Side-chain changes in a minibinder against a bacterial cupin domain

The starting design is a 73-residue helical minibinder set against a bacterial cupin type-2 domain-containing protein. All structures and binding effects here come from computation, not measurement.

Target: MQTIHLIKAGTGKYFLLGSDLVIVKAGSQETGGTMLVLEVTVPAGGGPPMLHRHVYAETFYFLKGTFLVSTTDSHSRIRTQLVQPGDVLSIPSMAWHNFKNVSDTPGRFLVVHSSPVMEGLLQELGQPWEDSSFLIAEEVPPTPQQLQAMRQVLEKYMEFLPPDQLTR

Starting design: MTWSEALELYFILAAGLRNGEATEEEIKEILRNVGYTEEQTEELLQMIKEDAKEELPDEYAEAFKEFKKELKQ

This is the structural model for those sequences.
């Protein structure tokens, strides 16, 4: 049975993932298991910790703030570029990438994944968040055990650029 | 400090140790200044030493050199 889903502005499933506010606008249930649509707010200086890659492709539409995007065009060379609101960044399957909010205020983008698999990461590491108006202030640093657990879960969903891969 | 920043710092410190740019005592002092207890600092240092056995991306080593310059200012 086909059902058309309208997800109103400011609504969706809210999660805190680390310090990022992640809104699931359309997940597996809304897209028939084919895509994932997220709206993400990233605090100043925030972003994923390292270059990473995954099987699903991503297309970003940047909404607010300036991000520095890192990619690799070879094993040993990292390229960076600034992206602004209105820019689109399309990341093919298994391409190494990272982003960092280099503005001094929260940044925001919409991102579409070619599969809903990231919902699993949100279930394992995401903290459901009930107040869409709050941005996360600085937190205390994670304990060594929390850091290890976070790393172990992330590795189920993505690869991080290991040192040995850069030299090959 | 965000958790993303903490994980990034962790790998920057591992690269610094691997490349001989940081000593264990420098790493412990940095971790204490971030807010870790002595017990947590020792635990993180052991984790960092394990990861430093692997070669790390040049970008992290360069990041540590810039980080170290800022500390001296």
């Amino acid at each position: 049975m086909q059902t058309i889903h309208l997800i109103k502005a400011g609504t969706g499933k809210y999660f805190l993932l680390g310090s990022d506010l992640v809104i699931v606008k359309a997940g597996s249930q809304e897209t028939g298991g084919t895509m994932l649509v997220l709206e993400v707010t990233v605090p100043a200086g925030g972003g994923p910790p390292m270059l990473h890659r995954h099987v699903y492709a991503e297309t970003f539409y940047f909404l607010k703030g300036t991000f520095l995007v890192s990619t690799t065009d070879s094993h040993s060379r990292i390229r960076t570029q600034l992206v602004q609101p209105g820019d689109v960044l399309s990341i093919p399957s298994m391409a190494w990438h990272n982003f960092k909010n280099v503005s001094d205020t929260p940044g925001r983008f919409l991102v579409v994944h070619s599969s809903p698999v990231m919902e699993g990461l949100l279930q394992e590491l995401g903290q459901p968040w009930e107040d869409s108006s709050f941005l996360i202030a600085e937190e205390v640093p994670p304990t060594p055990q929390q850091l290890q657990a976070m790393r172990q879960v992330l590795e189920k969903y993505m690869e991080f650029l290991p040192p040995d891969q850069l030299t090959r | 400090m965000t958790w993303s920043e903490a994980l990034e710092l962790y790998f920057i410190l591992a690269a610094g140790l691997r490349n001989g740019e940081a000593t264990e005592e420098e790493i412990k002092e940095i971790l204490r200044n971030v807010g870790y207890t002595e017990e947590q600092t020792e635990e993180l240092l052991q984790m960092i030493k394990e990861d430093a056995k692997e070669e790390l991306p040049d970008e992290y080593a360069e990041a540590f050199k810039e980080f170290k310059k800022e500390l001296k200012q």

The binder's first helix lays Trp3, Leu7, Tyr10 and Phe11 against a largely nonpolar target surface that includes Met50, Leu147 and Met150. Binder Val34, Tyr36 and the third helix cover target Pro141, Pro142 and Pro144, while binder Asp51 forms a salt bridge with target Arg151. Every change below is to the binder, and each trial is built on and compared with the running best, initially this design.

The first trial is Gln40Met + Leu44Phe, at two third-helix positions that rest on target Pro144. On a quick pass, the pair seems neutral for predicted binding and is not kept. Both new side chains also reach target Thr143, and Phe44 touches target Leu147, but the extra contact brings no evident benefit.

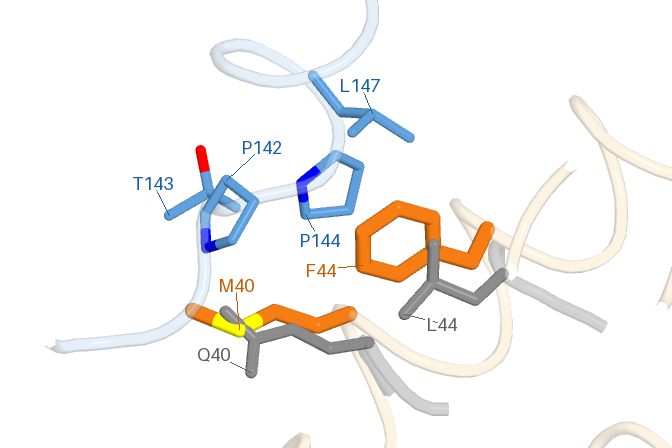
Gln40Met + Leu44Phe beside target Pro142, Thr143, Pro144 and Leu147, with old side chains gray, new ones orange and target residues blue. In every panel, a dashed line is a polar contact in that particular model; only those that persist from model to model count as bonds in the text.

Tyr60Leu + Phe67Glu alters the fourth helix, where Tyr60 leans on target Met50 and Phe67 has no lasting target contact. If these changes were made, binding would be expected to improve, so both enter the running best. Leu60 meets target Leu161, while Glu67 stays clear of the target. The leucine pairing may be the better fit, though neither change is tested alone.

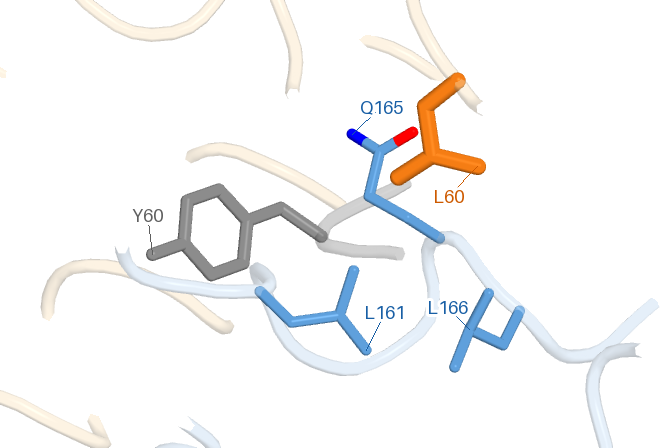
Tyr60Leu near target Leu161, Gln165 and Leu166, with the old binder laid onto the new pose.

Glu59Tyr replaces a fourth-helix residue that forms a salt bridge with target Arg53. The calculations indicate that it strongly favors complex formation, and it is carried forward. Tyr59 lies against target Pro162 and hydrogen bonds to that residue's backbone, while its own backbone bonds to target Asp164. Binder Phe11 also gains target Leu161. A ring that covers proline and carries a hydroxyl probably anchors this loop better than an exposed charge pair does.

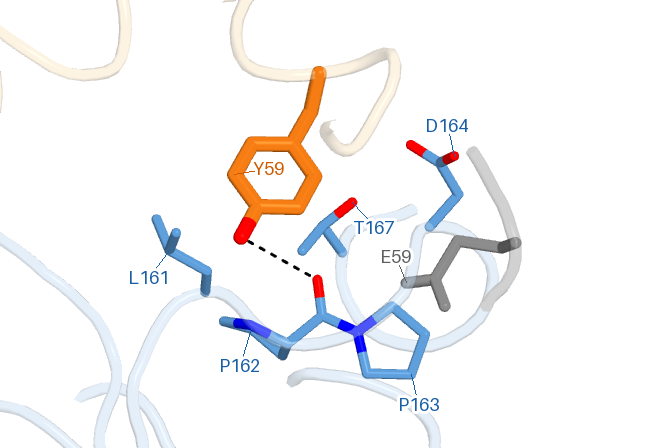
Glu59Tyr with target Leu161, Pro162, Pro163, Asp164 and Thr167, the old binder laid onto the new pose.

Next is Glu8Arg + Tyr59Phe. Glu8, in the first helix, touches target Pro49 and Met50, and Tyr59 holds target Pro162 and Asp164. At first look, the pair seems to hurt predicted binding and is dropped. The pose shifts: Arg8 bonds to the backbone of target Pro49, and Phe59 moves to target Trp96. Losing the hydroxyl may unseat the ring, although Arg8 could contribute.

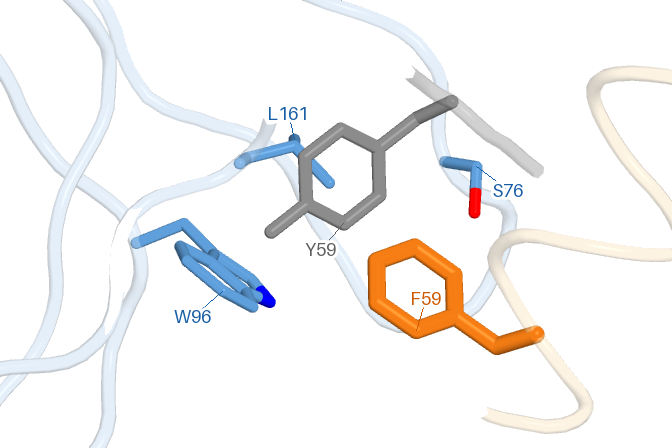
Tyr59Phe with target Ser76, Trp96 and Leu161, the old binder laid onto the new pose.

In Ser4Gly + Tyr36Trp, first-helix Ser4 starts against target Pro49, while loop residue Tyr36 covers target Pro141 and Pro142 and bonds to the latter's backbone. With these changes, modelled binding would probably be badly compromised, so neither is kept. Gly4 only grazes the target, and Trp36 retains the hydrogen bond but stops packing against target Pro142. Either loss could matter, and glycine also tends to loosen helices.

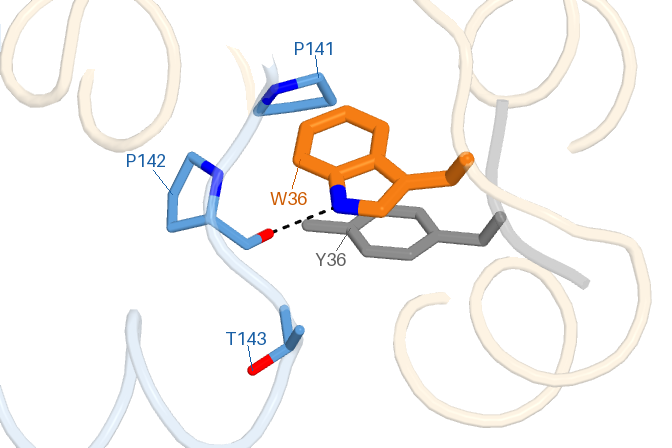
Tyr36Trp beside target Pro141, Pro142 and Thr143.

Ala6Ile + Tyr59Trp enlarges a first-helix residue touching target Pro142 and the tyrosine on target Pro162. The calculations indicate that the pair strongly disfavors the complex, and it is set aside. Ile6 keeps its contact, but the pose shifts and Trp59 settles on target Trp96 and Leu161 without the tyrosine's hydrogen bonds. As with phenylalanine, aromatic character alone appears insufficient, though Ile6 may share responsibility.

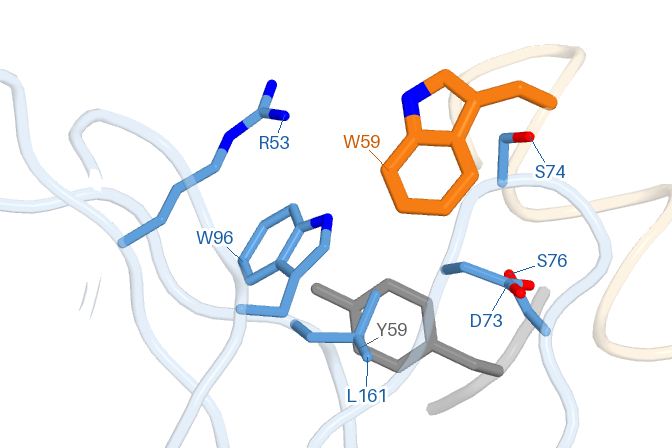
Tyr59Trp among target Arg53, Asp73, Ser74, Ser76, Trp96 and Leu161, the old binder laid onto the new pose.

Glu8Leu + Tyr36Trp combines the position on target Pro49 and Met50 with the one on target Pro141 and Pro142. A quick pass suggests weaker predicted binding, and the running best stands. Leu8 touches only target Pro49, and Trp36 again gives up packing on target Pro142, so both positions seem to cover less surface.

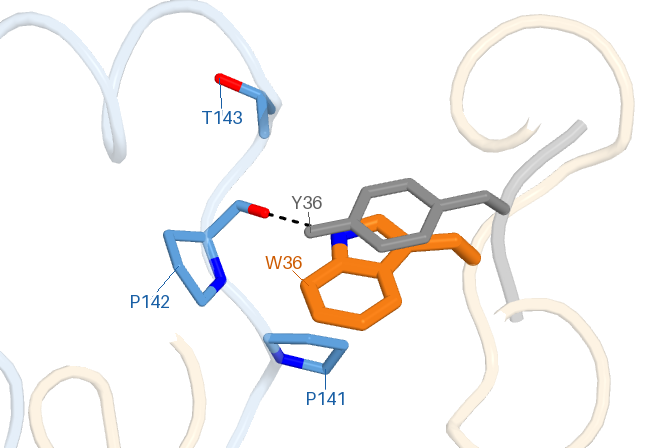
Tyr36Trp, from the trial with Glu8Leu, against target Pro141, Pro142 and Thr143.

Tyr36Trp is then tried alone, replacing the ring that spans target Pro141 and Pro142. If it were made, binding would be expected to suffer greatly, and it is not adopted. The backbone hydrogen bond survives, but packing on target Pro142 goes, as does binder Phe11's contact with target Leu161. The larger indole probably fits these prolines poorly. The contacts do not explain why the loss is milder alongside Glu8Leu.

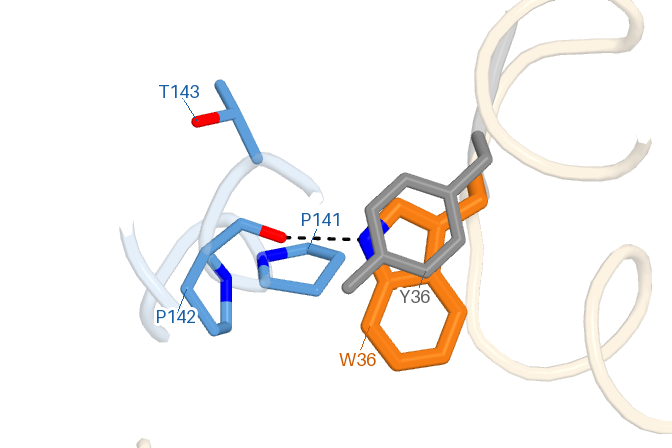
Tyr36Trp alone, with target Pro141, Pro142 and Thr143.

Glu43Phe replaces a third-helix residue that touches target Pro144 and hydrogen bonds to target Gln145. By the calculations, it disfavors complex formation and is discarded. Phe43 keeps the proline contact but cannot make the bond, and binder Tyr36 slips off target Pro142. A bulky ring here may disturb the neighboring fit.

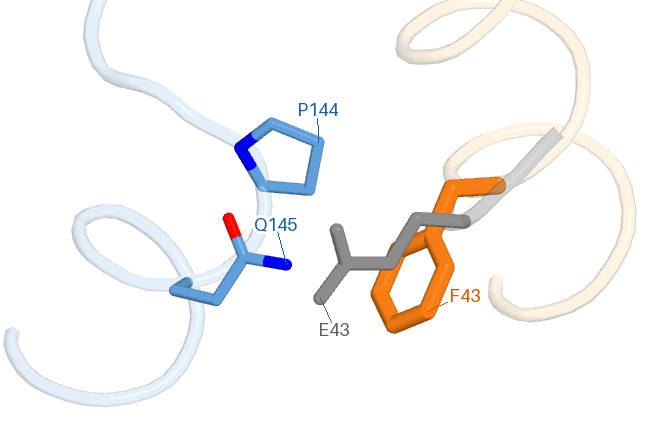
Glu43Phe beside target Pro144 and Gln145.

In Leu7Ala + Gln40Trp, Leu7 starts among target Met50, Leu147 and Met150, and Gln40 on target Pro144. On a quick pass, the pair seems to lower predicted affinity and is left behind. Trp40 adds target Thr143, but Ala7 only brushes target Leu147, which binder Tyr10 also loses. Alanine likely leaves this hydrophobic patch underfilled, though its effect is not isolated.

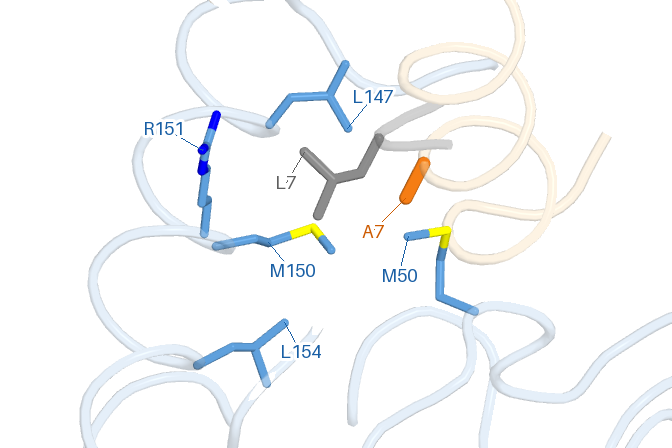
Leu7Ala facing target Met50, Leu147, Met150, Arg151 and Leu154.

Asp58Ile + Ala63Lys returns to the fourth helix. Asp58 touches target Asp164 and bonds to it through the backbone, placing two negative charges close together; Ala63 has no persistent target contact. With these changes, modelled binding would probably improve, and both join the running best. Ile58 rests on target Asp164, Lys63 stays off the target, and binder Leu56 gains target Leu161. Relief of charge repulsion is a plausible reason, but the two changes are not separated.

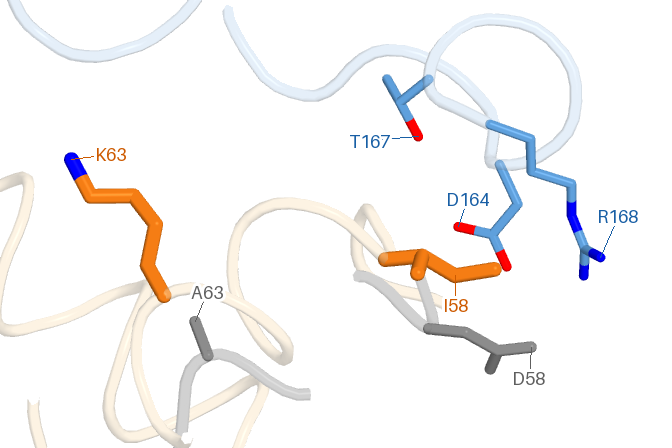
Asp58Ile + Ala63Lys, shown with target Asp164, Thr167 and Arg168.

Leu7Val + Glu43Tyr follows, with Leu7 now on target Met50 and Leu147 and Glu43 on target Pro144. The calculations indicate that the pair strongly disfavors the complex, so it is dropped. Val7 trades target Met50 for Pro49 and Met150, Tyr43 adds target Gln145, and binder Tyr10 again loses target Leu147. A shorter residue at 7 and a ring at 43 both echo earlier setbacks, and either may be responsible.

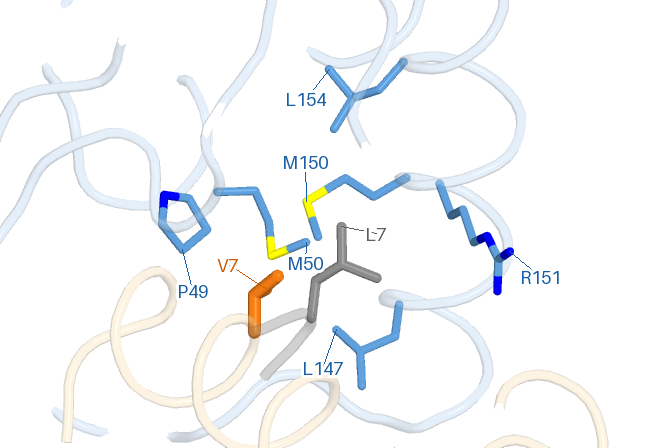
Leu7Val among target Pro49, Met50, Leu147, Met150, Arg151 and Leu154.

Thr2Ser + Glu55Tyr changes two loop residues: Thr2 skims target Ser19, Glu139 and Pro142, and Glu55 sits near the like charge of target Asp164. A first pass points to much weaker predicted binding, and neither is retained. Ser2 remains peripheral. Tyr55 reaches target Leu166 and Arg168, while binder Leu56 and Ile58 lose their holds on target Leu161 and Asp164. Disturbing those neighbors may outweigh any relief of repulsion.

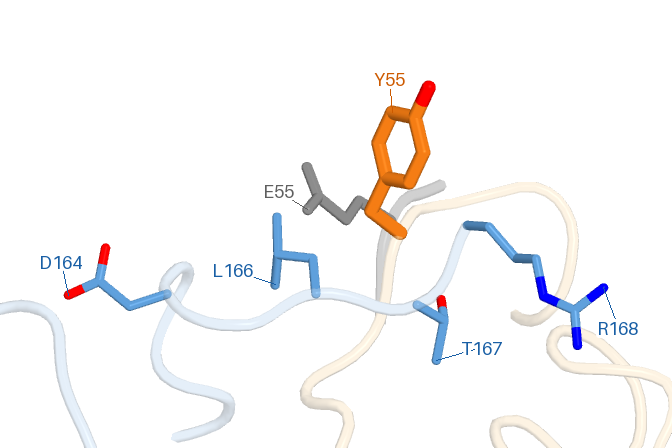
Glu55Tyr near target Asp164, Leu166, Thr167 and Arg168.

Val34Ala trims a second-helix residue lying on target Pro141. If it were made, predicted binding would probably be about untouched, and valine stays. Ala34 hardly reaches the proline, and binder Met1 picks up a backbone hydrogen bond with target Glu138. The valine contact seems either minor or easily offset.

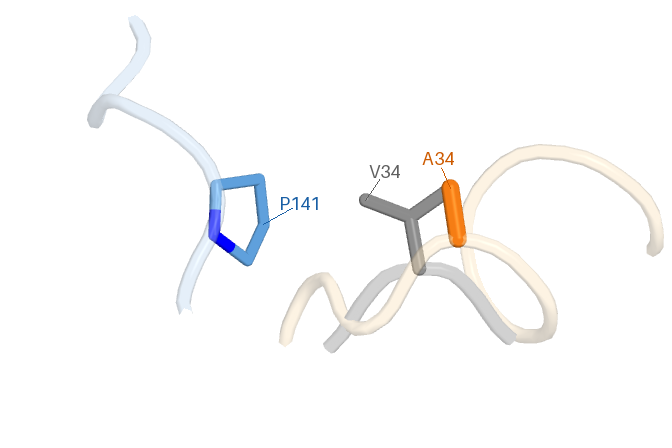
Val34Ala beside target Pro141.

In Tyr10Phe + Leu60Met, first-helix Tyr10 starts on target Leu147, and Leu60 is by now only just touching target Leu161. The calculations indicate that the pair strongly disfavors complex formation, and it is not kept. Phe10 holds the same contact, Met60 turns to target Met50, and binder Phe11 and Leu56 both lose target Leu161. Methionine may disrupt that cluster, but a role for the missing hydroxyl cannot be excluded.

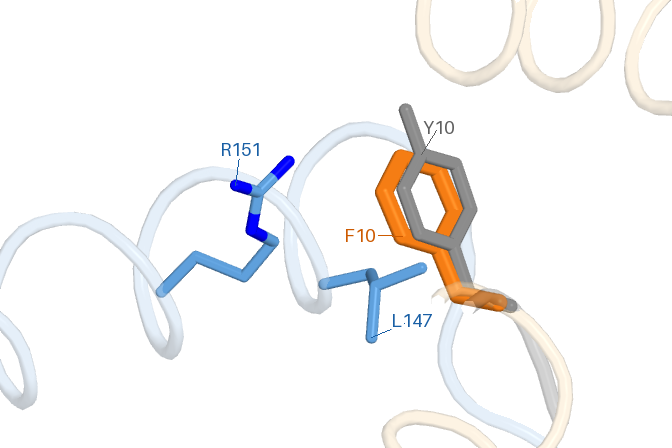
Tyr10Phe with target Leu147 and Arg151.

Met47Ile + Tyr59Lys replaces a third-helix contact with target Gln148 and the tyrosine, which now nestles among target Leu51, Ile78, Pro162 and Thr167 and bonds to the Leu51 backbone. On a quick pass, the pair seems to hurt predicted binding severely and is dropped. The variant has no reliable pose, so its contacts cannot be read. A flexible, charged lysine is plausibly a poor substitute in this mostly nonpolar niche, though Ile47 may also matter.

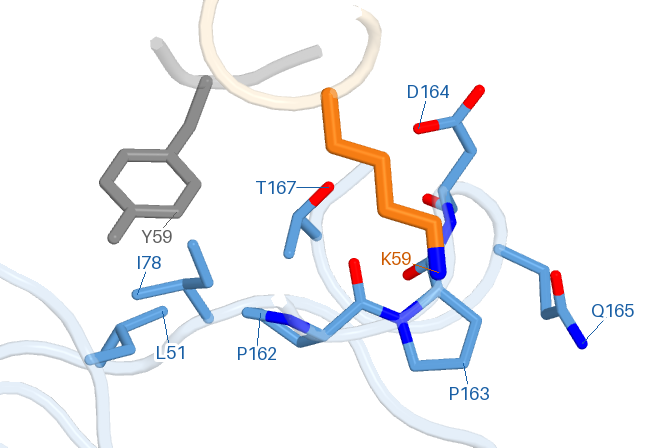
Tyr59Lys with target Leu51, Ile78, Pro162, Pro163, Asp164, Gln165 and Thr167, the variant laid onto the earlier design's pose.

The best design overall carries Asp58Ile + Glu59Tyr + Tyr60Leu + Ala63Lys + Phe67Glu, all in the fourth helix. Its predicted binding is far better than the start's, with a confidently modelled interface.

Final design: MTWSEALELYFILAAGLRNGEATEEEIKEILRNVGYTEEQTEELLQMIKEDAKEELPIYLAEKFKEEKKELKQ

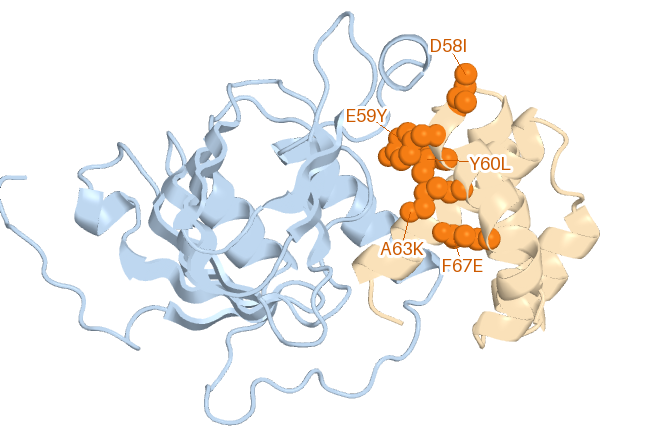
The whole final complex, with the target pale blue, the binder pale orange and side chains that differ from the start as orange spheres.

The predictions favor a binder that covers this target's prolines and nonpolar patches with closely fitting side chains. The clearest preferences are tyrosine at binder position 59, combining ring packing near target Pro162 with a backbone hydrogen bond, and tyrosine at 36, spanning target Pro141 and Pro142. Binder Trp3, Leu7, Tyr10 and Phe11 supply the hydrophobic face, and Asp51 pairs with target Arg151, although positions 3, 11 and 51 are never varied. On evidence from paired changes, the predictions also favor an uncharged residue at 58, beside target Asp164, and leucine at 60. They argue against tryptophan at 36 and phenylalanine at 43 and, less directly, against shortening Leu7, replacing Tyr59 or putting tyrosine at 55. Extra bulk at 40 and 44 offers no predicted gain.